# Shaping an antibody against a bacterial AsnC/Lrp protein

Our target was a bacterial transcription regulator AsnC/Lrp ligand binding domain-containing protein. The site spanned two helical stretches and the neighboring loops and strands.

Here is the target: MIATAYVLIKVLAGQTKRVYQRLLKTEGVVNVDAISGPYDLIATVQGTDFNTIGRLVIDSIQTIEGIGDTLTCNVITFEV

And here is our starting antibody Fv: VH: EVQLLESGGGLVQPGGSLRLSCAASGFTFSNYTMNWVRQAPGKGLEWVSSIIKRVDLTYYADSVKGRFTISRDNSKNTLYLQMNSLRAEDTAVYYCAGGNRYHNLYVWGQGTTVTVSS VL: DIQMTQSPSSLSASVGDRVTITCRSSQRIYFSLNWYQQKPGKAPKLLIFVINNLHSGVPSRFRGSGSETDFTLTISGLQPEDSATYYCQQYSDGIYTFGGGTKVEIK

Structure prediction before any mutation:
């Protein structure tokens, strides 16, 4: 099954567009939006499970130059 | 239904140029990463170039960088590959392929043949 | 750059056999490992995406498995129409990389 998370991203000053474009080509990142509030970008990230998403964030997102901080929010599904 | 149709292949001398086209139907073209993939006679698949959705960010295989230019016209639902300074090793069938969020190539055209020979 | 090594390069098997094709990556793959089937004179078709998910219309005799650097395509109960060349493919940082292909022939 495919798991989904939202990753909230703070970027360093002047880096938002560059980080946005870099995220669009990152494995597992299926969408990126610039947002208002305490974070600058939100990425929709998918993987085979939440552990894989966590590894993606550490290895492929947090390593992007210009990122200051990230917060990963795993999607929880309710049966309705 | 999503469909892709390539055109513009042909015979060209080394150093020459060709422009390939790929007409797309059945989807919102600007929301997809579009690709060129080639296959030399008797050989495997080789990715050539991508143009990434929404921002027209482009990527190229090292073997074609500086010689090939990928572009698209969203108003015409058409993908292009401008091929300059062609070499014999560029001889191949060129496929247009659509990528999705899982980074696979889920839709392919029939291919157009490019032959570079003196 | 990531290199994808497929083995065997070709194989010959009988109808009903179990066939195993392997794909090894030079770097860890977290998500984007896909398999394609290509018959002579035809464009490739997506077979399996995200390691082990069957594309629409693909028979259940096809199965993908593996993790990290080692991945496998298994055909359980080989059929005549499975005679084709199979490719693995990964994606990293805007670049698509294919394996060298495995030609499957029916005895």
């Amino acid at each position: 099954m495919i798991a989904t998370a939202y990753v909230l991203i703070k970027v360093l000053a002047g880096q938002t567009k560059r980080v946005y474009q870099r995220l669009l080509k990152t494995e597992g990142v299926v969408n990126v939006d610039a947002i208002s509030g305490p974070y600058d970008l939100i990425a929709t990230v998918q993987g085979t499970d939440f552990n894989t998403i966590g590894r993606l964030v550490i290895d492929s997102i947090q390593t992007i130059e210009g990122i200051g901080d990230t917060l990963t929010c795993n999607v929880i599904t309710f049966e309705v | 239904e999503v469909q892709l149709l390539e055109s513009g292949g042909g015979l060209v001398q080394p150093g020459g140029s060709l422009r390939l086209s790929c007409a797309a139907s059945g989807f919102t073209f600007s929301n997809y990463t579009m690709n060129w993939v080639r296959q030399a006679p008797g050989k495997g698949l080789e990715w050539v170039s991508s143009i990434i959705k929404r921002v027209d960010l482009t990527y190229y295989a090292d073997s074609v960088k500086g010689r090939f230019t990928i572009s698209r016209d969203n108003s015409k639902n058409t993908l292009y590959l401008q091929m300059n300074s062609l070499r014999a090793e560029d001889t191949a069938v060129y496929y247009c392929a659509g990528g999705n969020r899982y980074h696979n190539l889920y839709v392919w055209g029939q291919g157009t043949t490019v032959t570079v020979s003196s | 750059d990531i290199q994808m090594t497929q083995s065997p390069s070709s194989l010959s098997a009988s109808v009903g056999d179990r066939v195993t094709i392997t794909c090894r990556s030079s770097q860890r793959i977290y998500f984007s490992l896909n398999w394609y089937q290509q018959k002579p004179g035809k464009a490739p078709k997506l077979l399996i995406f995200v390691i082990n998910n069957l594309h629409s219309g693909v028979p259940s005799r096809f199965r993908g498995s593996g993790s990290e650097t080692d991945f496998t395509l298994t055909i359980s109960g080989l059929q005549p129409e499975d005679s084709a060349t199979y490719y693995c493919q990964q994606y990293s940082d805007g670049i698509y990389t294919f394996g060298g292909g495995t030609k499957v022939e029916i005895k």

Every structure and binding outcome was computed, not measured, and only experiments could confirm these predictions. Numbering runs sequentially along each chain. I'll label antibody residues heavy-chain or light-chain; unlabeled ones belong to the target.

## 1. Heavy-chain R101S + light-chain Y30L

The arginine rested on Val30. The tyrosine lay across Thr52, Arg55 and Leu56, hydrogen-bonding to Asp59 and, through its backbone, Glu27. This mutant was expected to hurt binding badly. No reliable complex emerged; perhaps leucine covered too little of the helix.

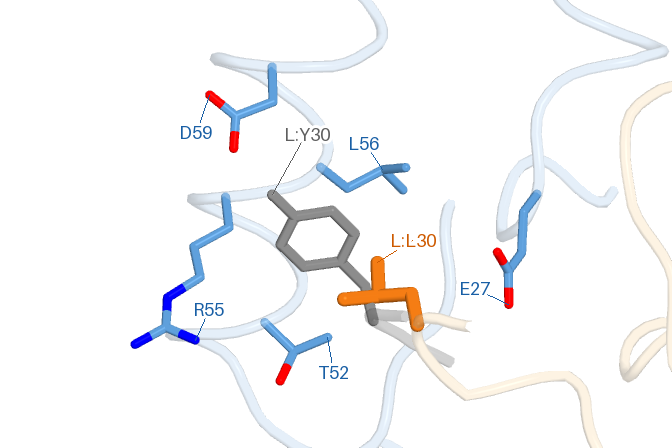
Light-chain Y30L by Glu27, Arg55 and Asp59, with the old side chain gray, the new one orange and target residues blue. Throughout, dashed lines are the polar contacts of just the one model drawn; the description keeps to bonds found in a majority of the models.

## 2. Light-chain Y30R + S32I

Here that tyrosine changed alongside a serine that touched Glu27 and bonded to it through its backbone. Together they were expected to hurt severely, leaving the antibody's placement uncertain. Arg55 may have repelled the incoming arginine.

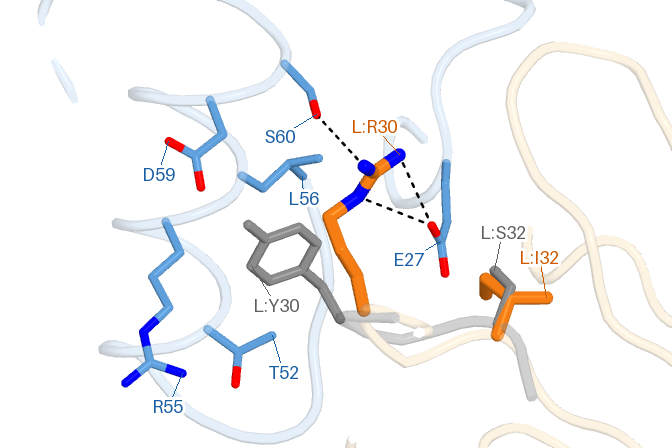
Light-chain Y30R + S32I near Glu27, Arg55 and Asp59.

## 3. Heavy-chain R54K + R101W

The first arginine had no lasting contact, while the second met Val30. Replacing both was expected to hurt greatly, and there was no dependable structure to tell us why.

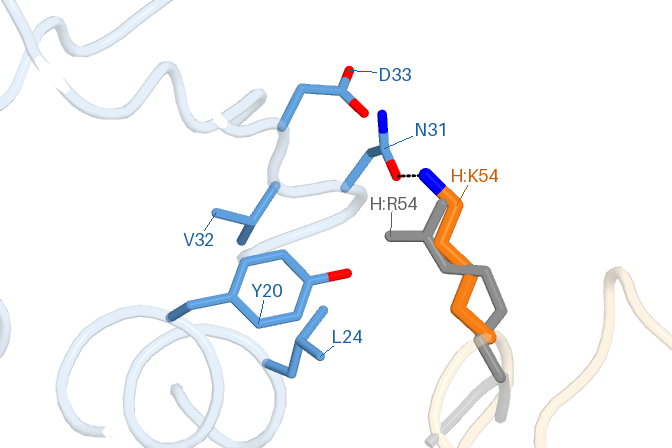
Heavy-chain R54K near Tyr20, Asn31 and Asp33.

## 4. Heavy-chain Y102H + light-chain Y91F

The heavy-chain tyrosine leaned on Ile2. The light-chain one lay against Lys25 and Glu27, hydrogen-bonding to the Lys25 backbone. This pair was expected to help greatly, and the mutant became the best design so far.

Histidine bonded to Gln46, while phenylalanine kept the packing without the hydrogen bond. Light-chain Phe31 traded packing against Glu27 and Gly28 for Thr48, Thr52 and Ile53. That suggested a snugger fit against the helix, though we couldn't credit either substitution alone.

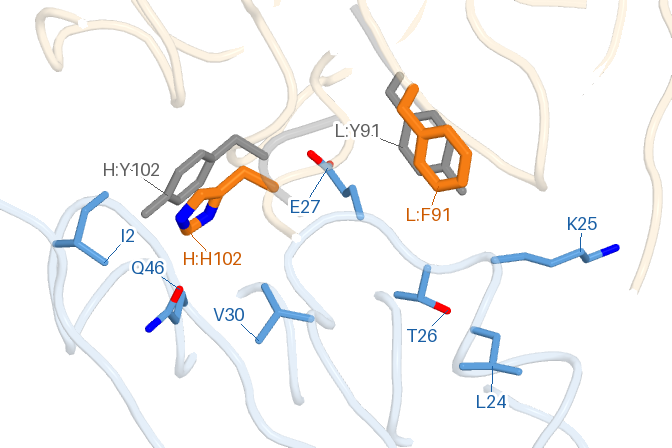
Heavy-chain Y102H + light-chain Y91F with Ile2, Lys25, Glu27 and Gln46.

## 5. Heavy-chain H103Q + L105M

This histidine touched Glu27 and bonded to the Thr26 and Val29 backbones; the leucine had no steady partner. The substitutions were expected to help, so both were carried forward. Glutamine bonded to the Gly28 and Val29 backbones, while methionine made no lasting contact. A flexible amide plausibly suited this loop, although methionine might have contributed indirectly.

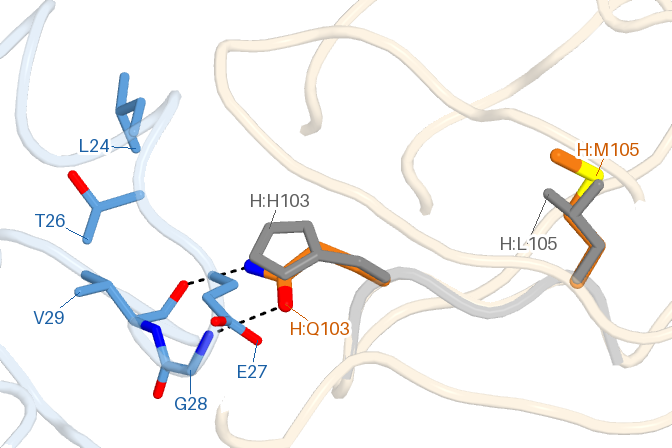
Heavy-chain H103Q + L105M beside Thr26, Gly28 and Val29.

## 6. Heavy-chain N104D + light-chain N53R

Only the light-chain asparagine engaged the target, touching Ile2 and bonding to the Met1 backbone. Predicted binding hardly moved, and neither substitution was kept. Arginine lay against both residues, perhaps making up in packing for the lost bond.

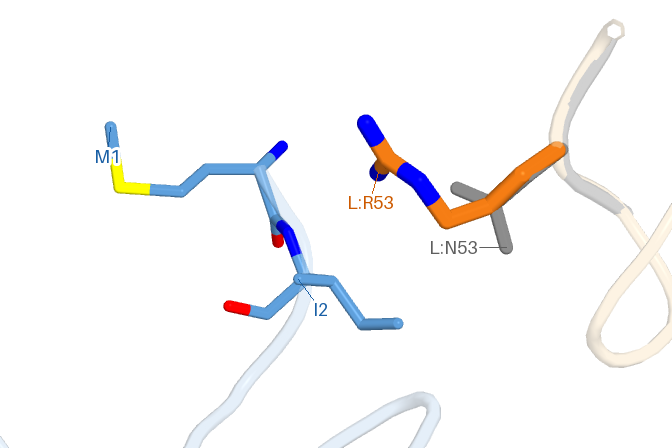
Light-chain N53R beside Met1 and Ile2.

## 7. Light-chain F91I + G94S

The phenylalanine covered Lys25 and Glu27, and the glycine bonded to Lys25 backbone to backbone. Changing them was expected to hurt badly, with no trustworthy binding arrangement. The antibody loop may have needed the flat ring, glycine's flexibility, or both.

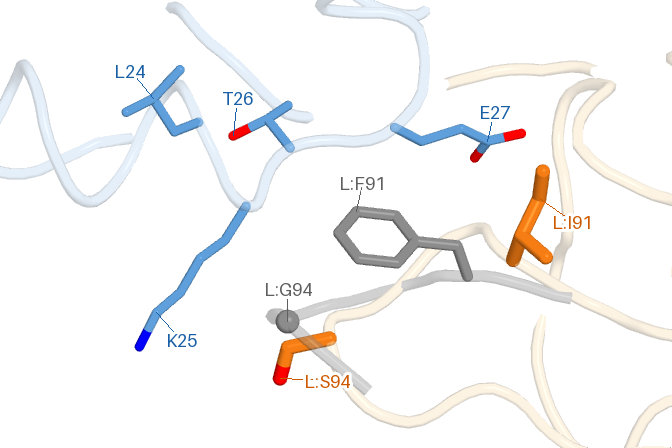
Light-chain F91I + G94S near Lys25 and Glu27.

## 8. Light-chain S32W + V50A

The serine sat against Glu27, and the valine against Ile2 and Gly47. These substitutions were expected to hurt severely. The complex couldn't be modeled reliably, but tryptophan may have crowded the interface while alanine left a gap.

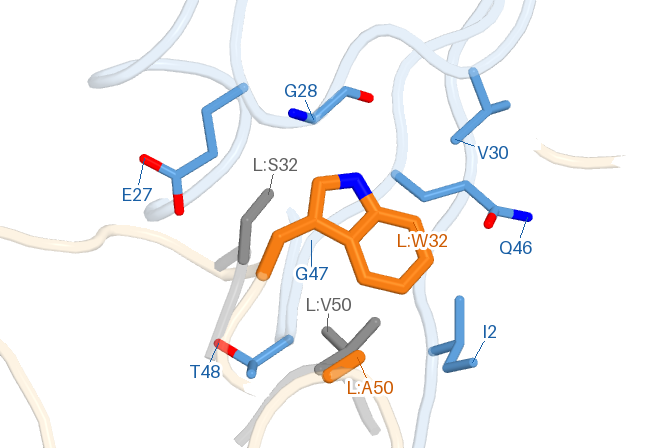
Light-chain S32W + V50A with Ile2, Glu27 and Gly47.

## 9. Light-chain S32T + F91Q

Both original residues touched Glu27, and the ring also reached Lys25. The pair was expected to hurt a great deal. Threonine still touched Glu27 but lost the backbone hydrogen bond, and glutamine bonded to the Lys25 backbone without the ring's packing. Apparently, that new bond was poor compensation.

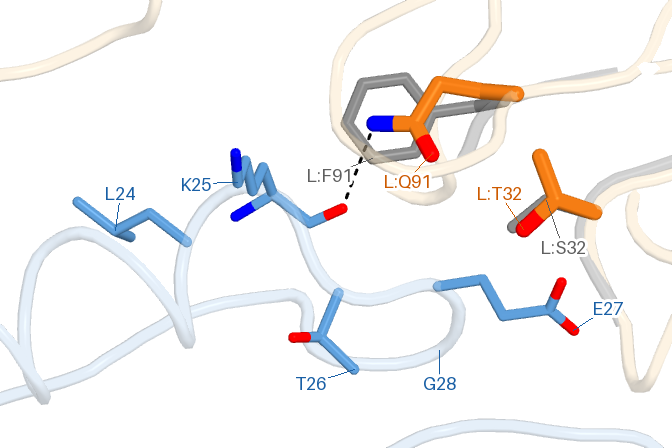
Light-chain S32T + F91Q beside Lys25, Glu27 and Gly28.

## 10. Heavy-chain R101M + light-chain S92E

By now the arginine only grazed Gln46, and this serine brushed Lys25. Swapping them was expected to hurt substantially. Methionine settled on Val30, but glutamate landed near Glu27, and heavy-chain His102 lost its Gln46 bond. Repulsion between the negative charges probably contributed.

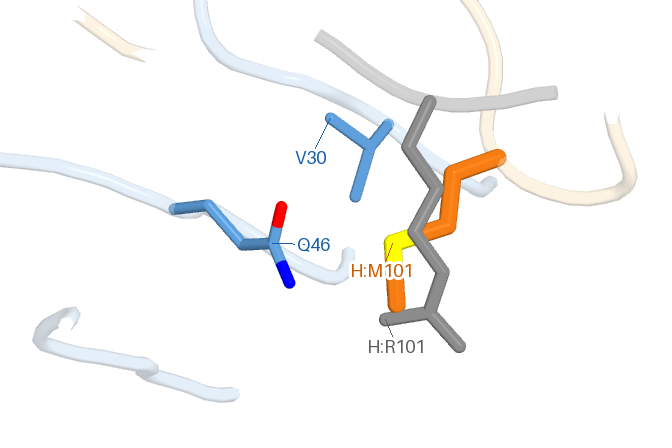
Heavy-chain R101M with Val30 and Gln46.

## 11. Heavy-chain Y59I + H102N

The tyrosine rested on Lys25, and the histidine bonded to Gln46. This mutant was expected to make little difference and wasn't retained. Isoleucine and asparagine each preserved the old contact, which likely explained the tolerance.

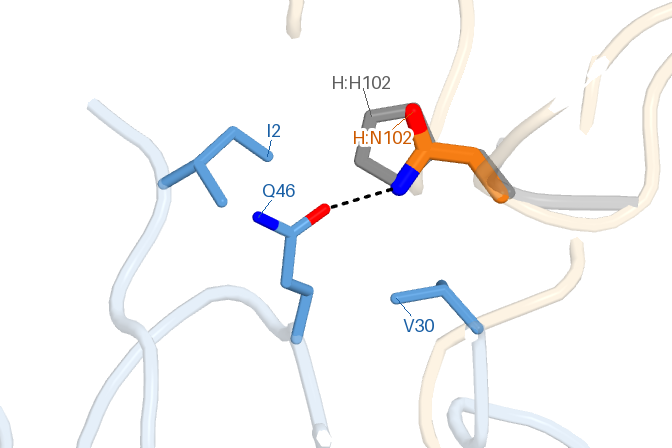
Heavy-chain H102N near Ile2, Val30 and Gln46.

## 12. Light-chain F31Y + S32F

The phenylalanine touched Gln46, Gly47, Thr48, Thr52, Ile53 and Leu56, while the serine met Glu27. Enlarging both was expected to hurt badly. Their backbone bonds to Glu27 survived, but tyrosine packed only against Thr52, and the new phenylalanine spread onto Gly28 and Val30. Either the hydroxyl or the bulky neighbor could have pushed the first ring off its patch.

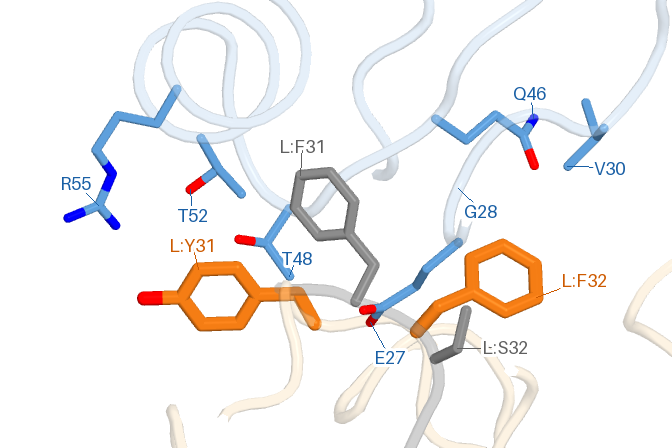
Light-chain F31Y + S32F with Glu27, Val30 and Thr52.

## 13. Heavy-chain L57D + light-chain S92E

The leucine lay on Gln21, and the serine skimmed Lys25. The outcome? These changes were expected to hurt greatly, even though aspartate formed a salt bridge with Lys25. Glutamate found no steady partner, and light-chain Phe31 and light-chain Val50 lost Thr48 and Gly47, respectively. The antibody seemed to have shifted, but the contacts didn't fully explain the damage.

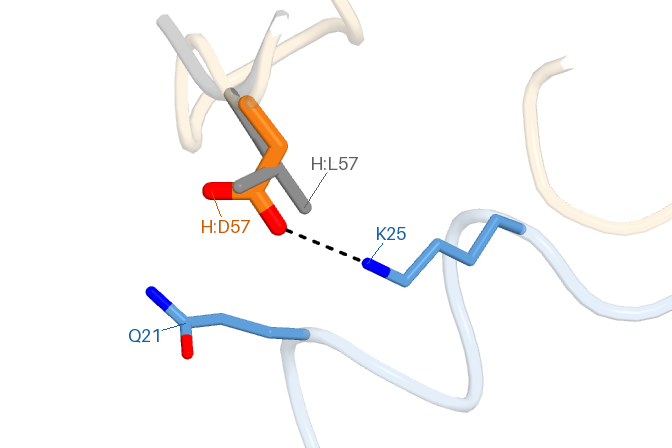
Heavy-chain L57D by Gln21 and Lys25, with the old binder overlaid on the new pose.

## 14. Heavy-chain L57N + Y59W

These residues touched Gln21 and Lys25, respectively. Expected binding stayed about level, so the best design so far stood. Asparagine made only glancing contact, while tryptophan covered Leu24 and Lys25. That extra packing may have offset hydrogen bonds lost elsewhere, to Val30 and Gln46.

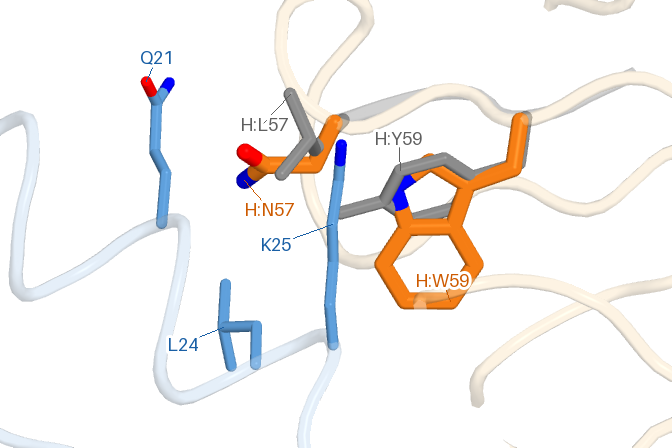
Heavy-chain L57N + Y59W beside Gln21, Leu24 and Lys25.

## 15. Heavy-chain V55L + light-chain S92R

The valine packed against Tyr20, and the serine just reached Lys25. This combination was expected to hurt severely and gave no convincing complex. Extra bulk, or a positive charge beside Lys25, might have been responsible.

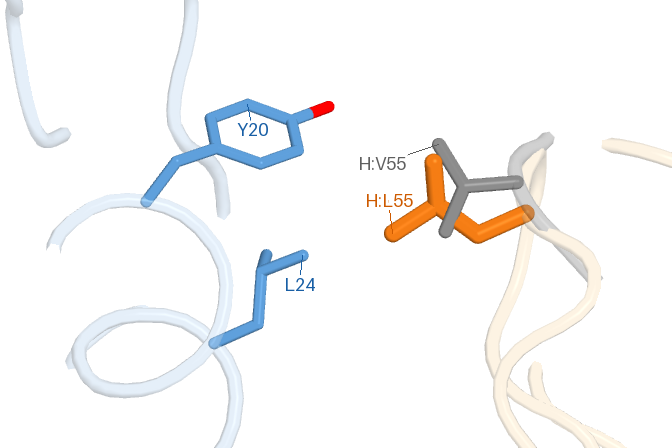
Heavy-chain V55L near Tyr20 and Leu24.

## 16. Heavy-chain R101K + light-chain Y30W

The arginine brushed Gln46, while the tyrosine lay along the helix, bonded to Asp59. The mutant was expected neither to help nor to hurt appreciably, and it was set aside. Lysine touched Val30, and tryptophan kept the packing while bonding to Ser60, although light-chain Arg28 lost its Asp59 salt bridge. Another aromatic ring could apparently do the tyrosine's job.

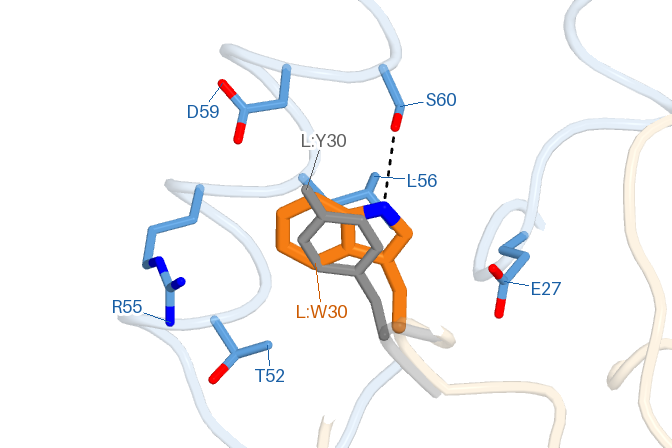
Light-chain Y30W with Leu56, Asp59 and Ser60.

## 17. Heavy-chain Y59G + light-chain N53R

The tyrosine leaned on Lys25; the asparagine touched Ile2 and bonded to the Met1 backbone. This pair was expected to help, and both substitutions were kept.

Arginine packed against Met1 and Ile2. Glycine made no steady contact, but heavy-chain Ile52 reached Leu24, heavy-chain Leu57 reached Lys25, and heavy-chain His102 reached Ile2. Recall that the same arginine appeared in the neutral sixth mutant. So removing the ring may have let its neighbors settle closer, though neither substitution was tested alone.

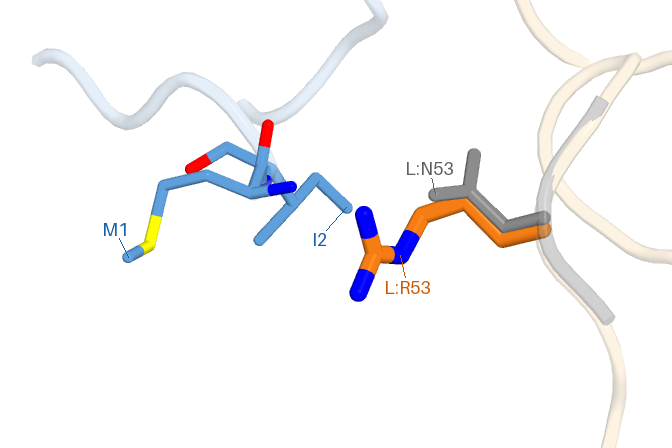
Light-chain N53R with Met1 and Ile2.

## What this target wanted

That last mutant was the best overall, with predicted binding far better than at the start. It carried heavy-chain Y59G + Y102H + H103Q + L105M and light-chain N53R + Y91F.

Here is its sequence: VH: EVQLLESGGGLVQPGGSLRLSCAASGFTFSNYTMNWVRQAPGKGLEWVSSIIKRVDLTGYADSVKGRFTISRDNSKNTLYLQMNSLRAEDTAVYYCAGGNRHQNMYVWGQGTTVTVSS VL: DIQMTQSPSSLSASVGDRVTITCRSSQRIYFSLNWYQQKPGKAPKLLIFVINRLHSGVPSRFRGSGSETDFTLTISGLQPEDSATYYCQQFSDGIYTFGGGTKVEIK

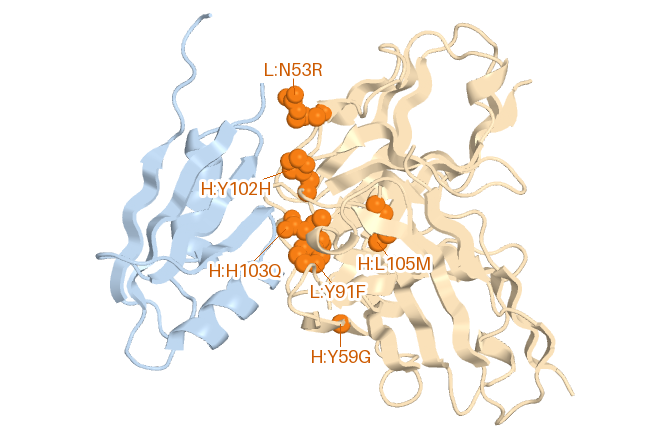
The final complex, with the target pale blue, the binder pale orange and side chains changed from the start as orange spheres.

So what should you take home? Substitutions always came in pairs, so these preferences are inferences. The predictions favored a light chain gripping Glu27 through the backbone of its residues 30 to 32: tyrosine or tryptophan at 30, phenylalanine at 31 and a small serine at 32. They also favored light-chain Phe91 against Lys25, with light-chain Gly94 bonding to that lysine's backbone.

On the heavy chain, they favored histidine or asparagine at 102 for Gln46, glutamine at 103 for the target loop's backbone, and aliphatic side chains at 52, 55 and 57 along the helix from Tyr20 to Lys25. Heavy-chain 59 needed no ring.

They disfavored mutants with anything larger than serine at light-chain 32, either charge at light-chain 92, or no aromatic ring at light-chain 30 or 91.